User: A tyrosine on the target's final strand sits amid the site, with both a strand and helices of the binder against it. The target is a DUF424 domain-containing protein from unclassified Candidatus Micrarchaeota.

Target sequence: MKTTSARSDDMYLKLHEQGKDRVIALCDRELLGGIFKQGQLCLDLKKHRSFYEGELCTEEEAMPKLEGFASINAVGKKSISFLKKAGLLKGLGILIQGVPHAQVYRVKI

Starting minibinder, 71 residues: QEEIIITFDYDPPKFLKHLTPKELKKIYKAFKKYLKPFKRKNPKPDDAQATLLEQMLKQLRKYIKKKEKKQ

Co-folded model of the target and the binder:
Amino acid sequence: MKTTSARSDDMYLKLHEQGKDRVIALCDRELLGGIFKQGQLCLDLKKHRSFYEGELCTEEEAMPKLEGFASINAVGKKSISFLKKAGLLKGLGILIQGVPHAQVYRVKI
Amino acid sequence: QEEIIITFDYDPPKFLKHLTPKELKKIYKAFKKYLKPFKRKNPKPDDAQATLLEQMLKQLRKYIKKKEKKQ
Repeated sequence: MKTTSARSDDMYLKLHEQGKDRVIALCDRELLGGIFKQGQLCLDLKKHRSFYEGELCTEEEAMPKLEGFASINAVGKKSISFLKKAGLLKGLGILIQGVPHAQVYRVKI
Repeated sequence: QEEIIITFDYDPPKFLKHLTPKELKKIYKAFKKYLKPFKRKNPKPDDAQATLLEQMLKQLRKYIKKKEKKQ
């Protein structure tokens, strides 16, 4: 099958179910296995590889998988951009050695 | 029940300062739940997620204490 999509930039997506909570991990394909540090913040995608290394998804494939999330951890410009398009994030995340990281939480109050 | 979306920035979300102590305690409890897996591991994870959650918990405790002091 031939694809011509400009959205061929894949992300790793892993769904973790903690009881009834759906925890989603998103990571740009090229960042997995990297270690990024700035100040007191450490984004260790080598130590935490199993949290992020799920299925490779296009944005189209990933969008329905966000349904019902309790939290999302996202790493990288592509993953952040995807969450902004989904209406779940307005900023650029927190930069750690130039790599944006965002955490999104759904909280009942 | 109302649901809100909380994202982490360099600055804590300003709307947290205007919430009631009851609302802040619900948010605190939710974040404590999310931090719990990191606290059970030895050594404790020092990744950005755990650090930012701990910082948020400290801010929430501060806001709750400040608001209850005004009672």

How should I read the trials?

Expert: All structures and binding effects here are inferred by computation, and none is observed. Each trial makes substitutions in the binder and is compared with the best design so far.

User: The first trial puts methionine in place of Ala30, which rests against target Val107 from the binder's second helix. Does this disrupt association?

Expert: No, predicted association is essentially unaffected. Methionine also reaches target Tyr105, but binder Lys26 loses target Ile109, perhaps offsetting that. Alanine stays.

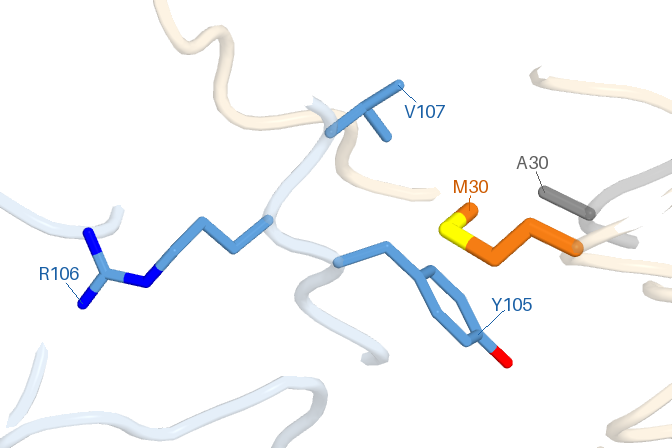
Methionine in place of Ala30 near target Tyr105 and Val107, with the old side chain gray, the new orange and target residues blue. Each close-up shows one of several predicted models, with close polar atoms joined by dashes; the text counts only contacts that most of the models share.

User: Take leucine in place of both Lys44, a loop residue without steady target contact, and third-helix Gln49, which hydrogen-bonds to target Asn73 and touches Gln103. Is that likely to harm binding?

Expert: Yes, it is predicted to be harmful, and neither is kept. The binder's placement becomes too uncertain to read contacts or blame either substitution.

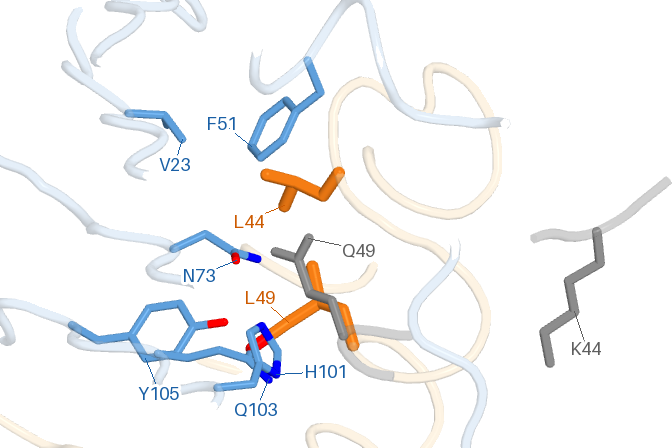
Leucine in place of Lys44 and Gln49, with target Phe51, Asn73 and Gln103.

User: Now leucine in place of Gln49 comes with serine in place of loop residue Pro45, which grazes target Lys47 and His48. How would you classify this variant?

Expert: Neutral in the prediction, and not retained. Leucine trades the Asn73 bond for contact with target His48, while serine finds no steady partner. Leu49 can thus be tolerated, suggesting the previous loss involved Leu44, unless serine compensates here.

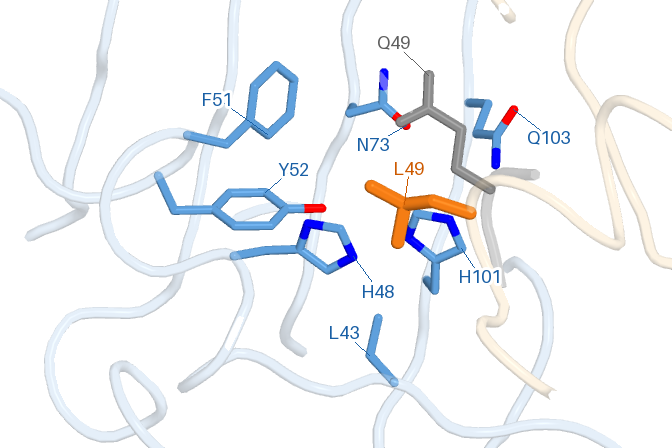
Leucine in place of Gln49, with target His48, Asn73 and Gln103.

User: Phe8, just past the binder's strand, pairs its backbone with target Gln103 and leans on Gln103 and Tyr105. Tell me what isoleucine in its place does to affinity.

Expert: It raises predicted affinity and is carried forward. Those contacts persist, while binder Lys44 replaces Asp47 in bonding to target His48. A smaller, branched side chain may let the binder settle more comfortably.

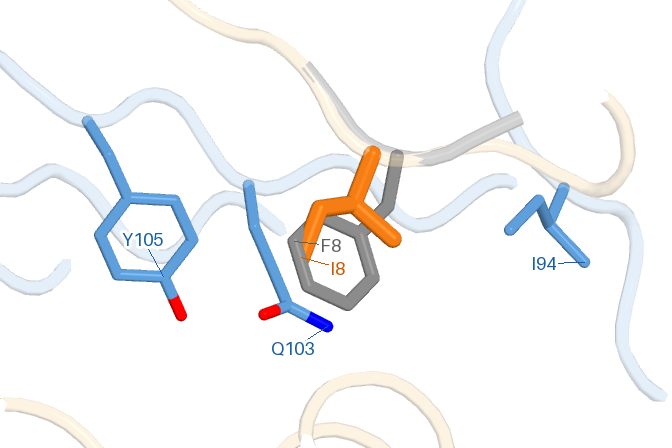
Isoleucine in place of Phe8, with target Ile94, Gln103 and Tyr105.

User: Third-helix Thr51 lies against target Leu41. Does serine in its place disrupt association?

Expert: No, modelled association is about the same. Lacking the methyl group, serine only brushes target Gln40 and Leu41, so this contact seems to contribute little. Threonine stays.

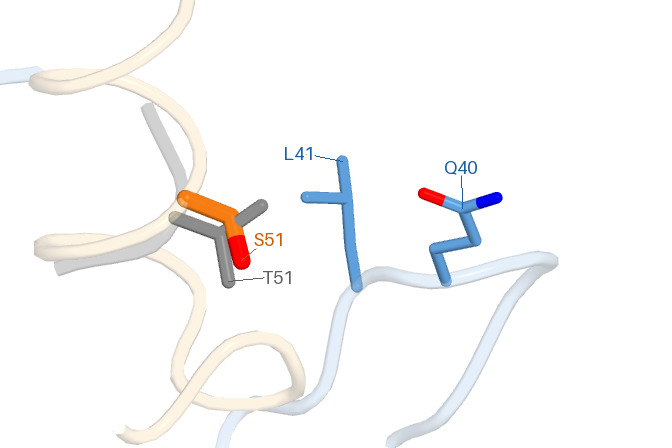
Serine in place of Thr51, with target Gln40 and Leu41.

User: Second-helix Tyr34 hydrogen-bonds to the backbone of target Ala70 and Arg106, and both it and third-helix Leu53 touch target Tyr105. Are phenylalanine in place of Tyr34 and valine in place of Leu53 likely to be harmful?

Expert: No, likely neutral by prediction, and neither is kept. Phenylalanine loses the hydrogen bonds but contacts target Tyr105 and Val107, while valine hardly reaches Tyr105. New contacts from the binder's loop to target His48 and Phe51 may compensate.

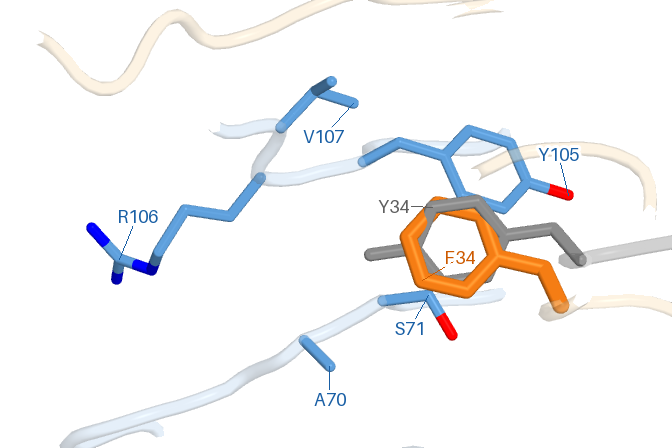
Phenylalanine in place of Tyr34, with target Ala70, Tyr105 and Val107.

User: Strand residue Glu2 pairs its backbone with target Ile109, and Gln49 now hydrogen-bonds to target Asn73 and Tyr105. Classify arginine in place of Glu2 with threonine in place of Gln49.

Expert: Predicted to be affinity-enhancing, so both join the best design so far. Arginine adds side-chain contact with Ile109. Threonine keeps the Asn73 bond and swaps the Tyr105 bond for a backbone-mediated one to target Gln103. A short polar residue may fit more snugly, though either substitution could be responsible.

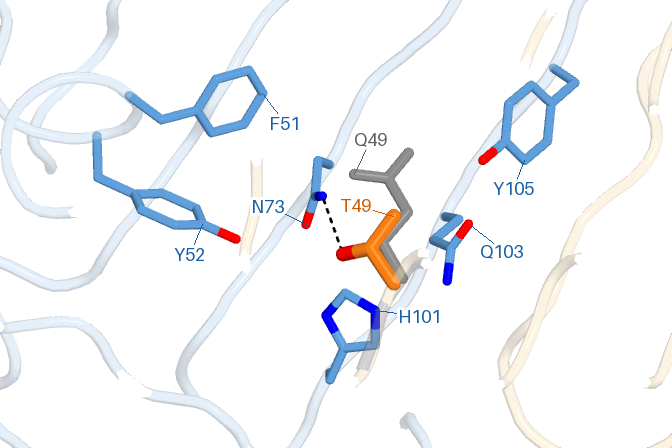
Threonine in place of Gln49, with target Asn73, Gln103 and Tyr105.

User: Strand residue Ile6 pairs with target Tyr105 and touches Val107. What does tyrosine in its place do to affinity?

Expert: It lowers computed affinity, so isoleucine stays. Backbone pairing survives, but the Val107 contact goes, and binder Ile4 loses target Ile109. The ring may be too bulky for the paired strands.

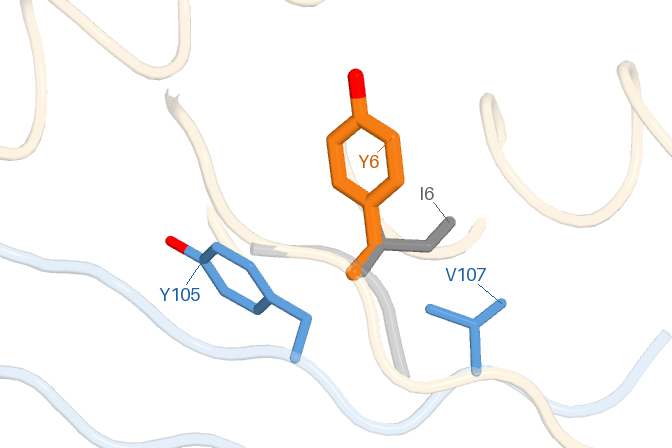
Tyrosine in place of Ile6, with target Tyr105 and Val107.

User: Third-helix Leu52 nestles against target Leu41 and Ile94. Does tyrosine in its place disrupt association?

Expert: Yes, predicted association weakens, and leucine stays. Tyrosine touches the same residues, so contacts do not explain it. A rigid ring with a polar tip may suit this aliphatic patch poorly.

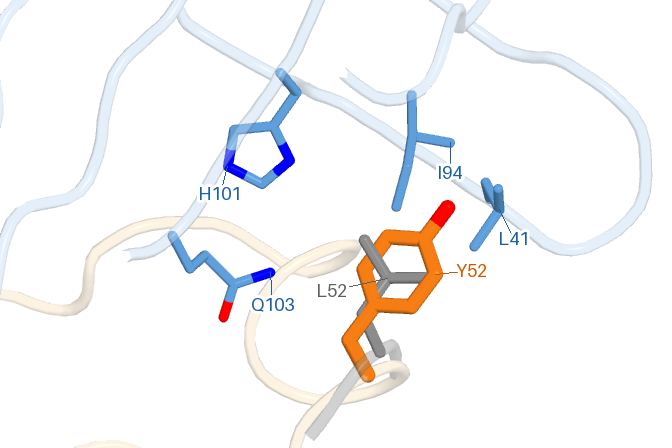
Tyrosine in place of Leu52, with target Leu41 and Ile94.

User: Strand residue Ile5 lies against target Phe69 and Arg106, while Thr49 bonds to target Asn73 and Gln103. Are glutamate in place of Ile5 and tyrosine in place of Thr49 likely to be harmful?

Expert: Yes, the predicted loss is large, and both are dropped. Glutamate forms a salt bridge with Arg106, but binder Glu3 loses its own, and the Phe69 contact disappears. Tyrosine touches Asn73 and Gln103 without hydrogen-bonding. Lost hydrophobic contact and unsatisfied polar groups could both contribute.

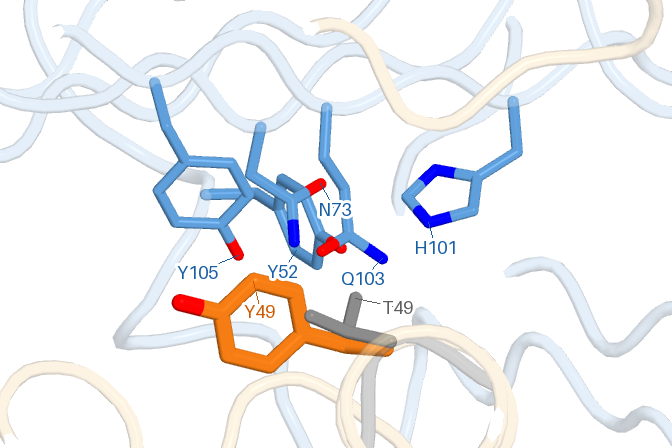
Tyrosine in place of Thr49, with target Asn73, Gln103 and Tyr105.

User: In the binder's loops, Asp9 touches target Leu89 and bonds to the backbone of Gly91, Gly93 and Ile94. Asp46 touches target Leu43 and hydrogen-bonds to Tyr52. Classify glutamate in place of Asp9 with phenylalanine in place of Asp46.

Expert: Affinity-reducing in the model, so both aspartates stay. Glutamate merely skims its target loop. Phenylalanine loses the Tyr52 bond, instead meeting target Gln40 and the Cys42 backbone. Short polar side chains may hold these loops better, but the effects cannot be separated.

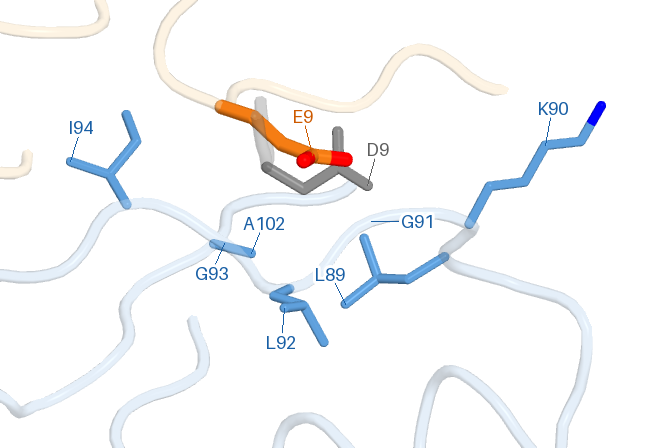
Glutamate in place of Asp9, with target Leu89, Gly91, Gly93 and Ile94.

User: Ile8 contacts target Gln103 and Tyr105, and second-helix Phe31 also meets Tyr105. Tell me what valine in place of Ile8 and leucine in place of Phe31 do to affinity.

Expert: Together they raise predicted affinity and are carried forward. Both keep their contacts. Binder Tyr10 gains target Ile94 and a bond to Leu95's backbone, while binder Asp9 loses several contacts. Less bulk around Tyr105 may help, though neither substitution earns the credit alone.

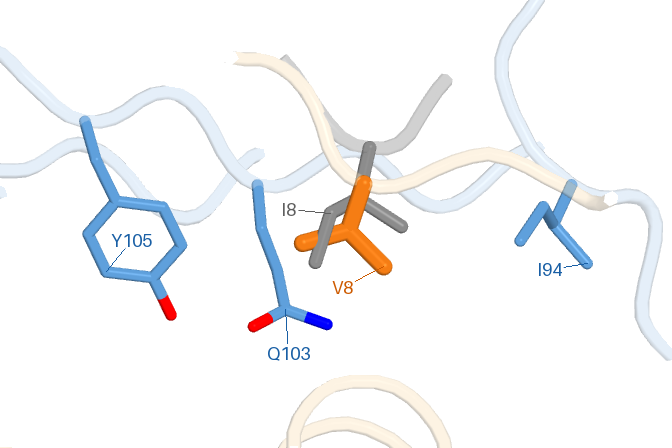
Valine in place of Ile8, with target Ile94, Gln103 and Tyr105.

User: Second-helix Pro37 has no lasting target contact. Does isoleucine in its place disrupt association?

Expert: No, modelled association is promoted, making this the best design so far. Isoleucine reaches target Gln18, binder Tyr34 bonds to target Asp21, and binder Phe38 meets target Val23. Removing proline may regularize the helix and bring this face into contact.

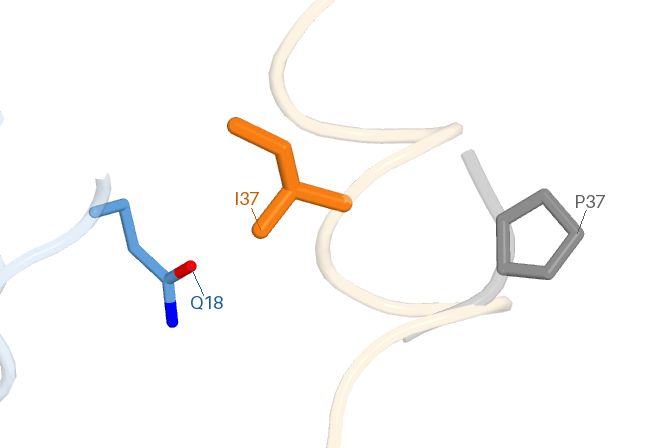
Isoleucine in place of Pro37 beside target Gln18, with the old binder overlaid on the new pose.

User: Tyr34 now has that Asp21 bond and touches target Tyr105. Is phenylalanine in its place, alone this time, likely to be harmful?

Expert: No, it is expected to be neutral, and tyrosine stays. The bond disappears, but the ring contacts target Asp21, Val23, Ala70, Ser71 and Tyr105. As before, the hydroxyl seems dispensable.

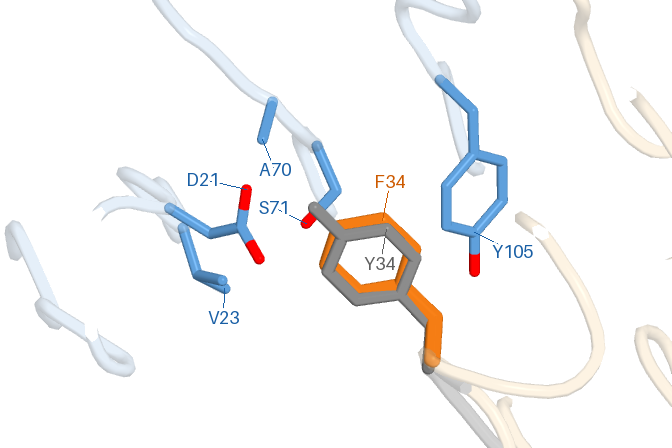
Phenylalanine in place of Tyr34, with target Asp21, Val23 and Tyr105.

User: Thr51 still lies against target Leu41. How would you classify methionine in its place?

Expert: Neutral, as computed, and not kept. Methionine adds target Gln40, while binder Asp47 loses its backbone bond to target Cys42. Together with the serine trial, this suggests little size preference.

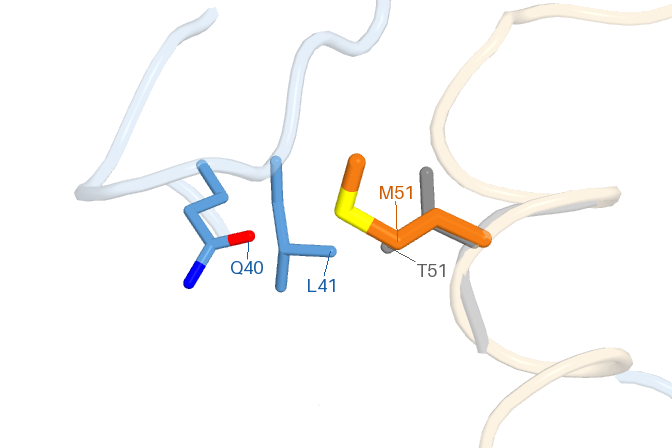
Methionine in place of Thr51, with target Gln40 and Leu41.

User: Strand residue Ile4 pairs with target Val107 and touches Ile109. What does valine in its place, plus methionine in place of Thr51 again, do to affinity?

Expert: Predicted affinity is roughly unchanged, and neither is retained. Valine preserves both contacts, and methionine again touches target Gln40 and Leu41. Either branched side chain seems to suit the strand.

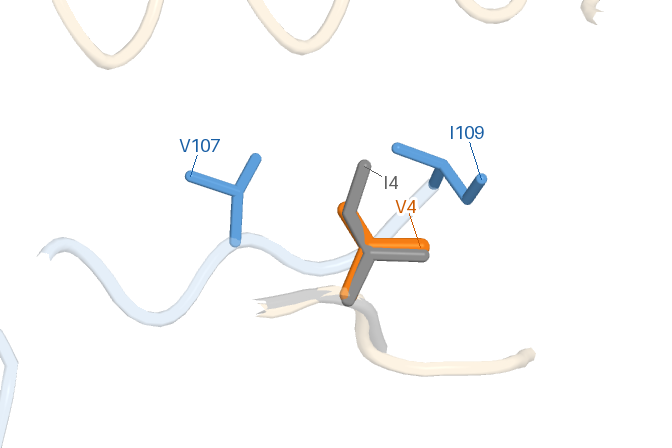
Valine in place of Ile4, with target Val107 and Ile109.

User: Second-helix Lys33 forms a salt bridge with target Asp21. Does arginine in its place disrupt association?

Expert: No, association is predicted to be unaffected. The bridge remains, so either positive side chain apparently serves. Lysine stays.

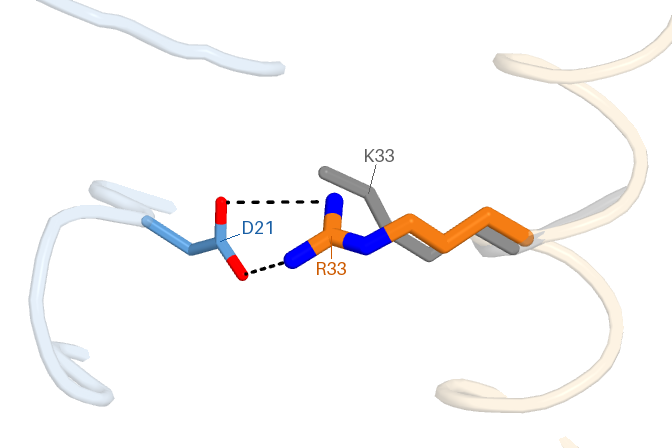
Arginine in place of Lys33, with target Asp21.

User: Terminal Gln1 grazes target Lys108 and Ile109, and second-helix Glu23 rests on Ile109. Is leucine in place of both likely to be harmful?

Expert: Yes, likely harmful by prediction, and both are dropped. Leu1 has no steady partner. Leu23 touches Ile109, but binder Lys26 and Ile27 lose it, and Tyr34 loses its Asp21 bond. The helix may shift, though the responsible substitution is unclear.

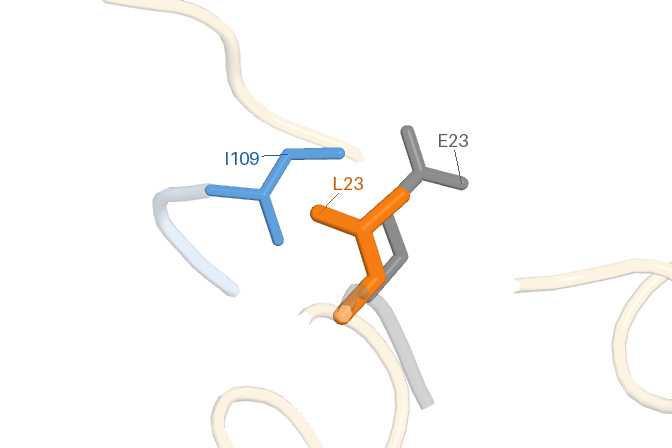
Leucine in place of Glu23, with target Ile109.

User: Loop residue Pro43 touches target His16, Ser50 and Phe51. Classify phenylalanine in its place, together with serine in place of the loosely attached Gln1.

Expert: Neutral in the model, so neither is kept. Serine just brushes target Ile109. Phenylalanine trades Ser50 for target Val23, while binder Pro45 loses its bond to target His48. The gains and losses may cancel.

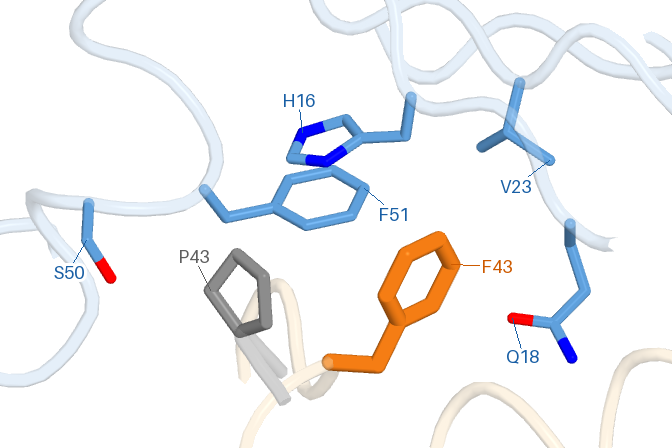
Phenylalanine in place of Pro43, with target His16, Val23 and Phe51.

User: Which design is best overall?

Expert: The one carrying Arg2, Val8, Leu31, Ile37 and Thr49. It is predicted to bind far better than the starting design, with a confidently modelled interface.

Final sequence: QREIIITVDYDPPKFLKHLTPKELKKIYKALKKYLKIFKRKNPKPDDATATLLEQMLKQLRKYIKKKEKKQ

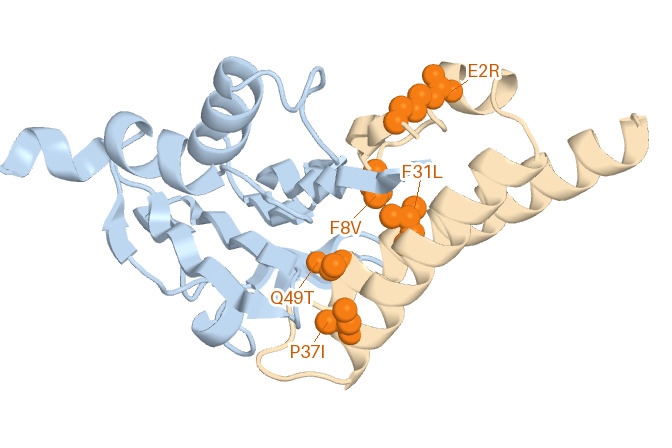
The final complex, with the target pale blue, the binder pale orange and side chains differing from the start as orange spheres.

User: What does this target want from a binder?

Expert: The predictions favor a strand pairing with target Gln103, Tyr105, Val107 and Ile109 through binder positions 8, 6, 4 and 2. They favor branched hydrophobic side chains at binder positions 4, 5, 6 and 8, with Glu3 meeting target Arg106.

Around target Tyr105, they favor aliphatic residues such as binder Leu31 and Leu53, although either aromatic ring tried serves at 34. The second helix also offers a positive charge at 33 to target Asp21 and isoleucine at 37 to target Gln18. Short polar binder residues, Asp46 and Thr49, meet target Tyr52, Asn73 and His101, while binder Leu52 covers target Leu41 and Ile94. Binder positions 30 and 51 appear tolerant.

The predictions argue against tyrosine at binder positions 6 and 52, phenylalanine at 8 and proline at 37. Also avoid, as pairs, Glu5 with Tyr49, Glu9 with Phe46, Leu44 with Leu49, and Leu1 with Leu23.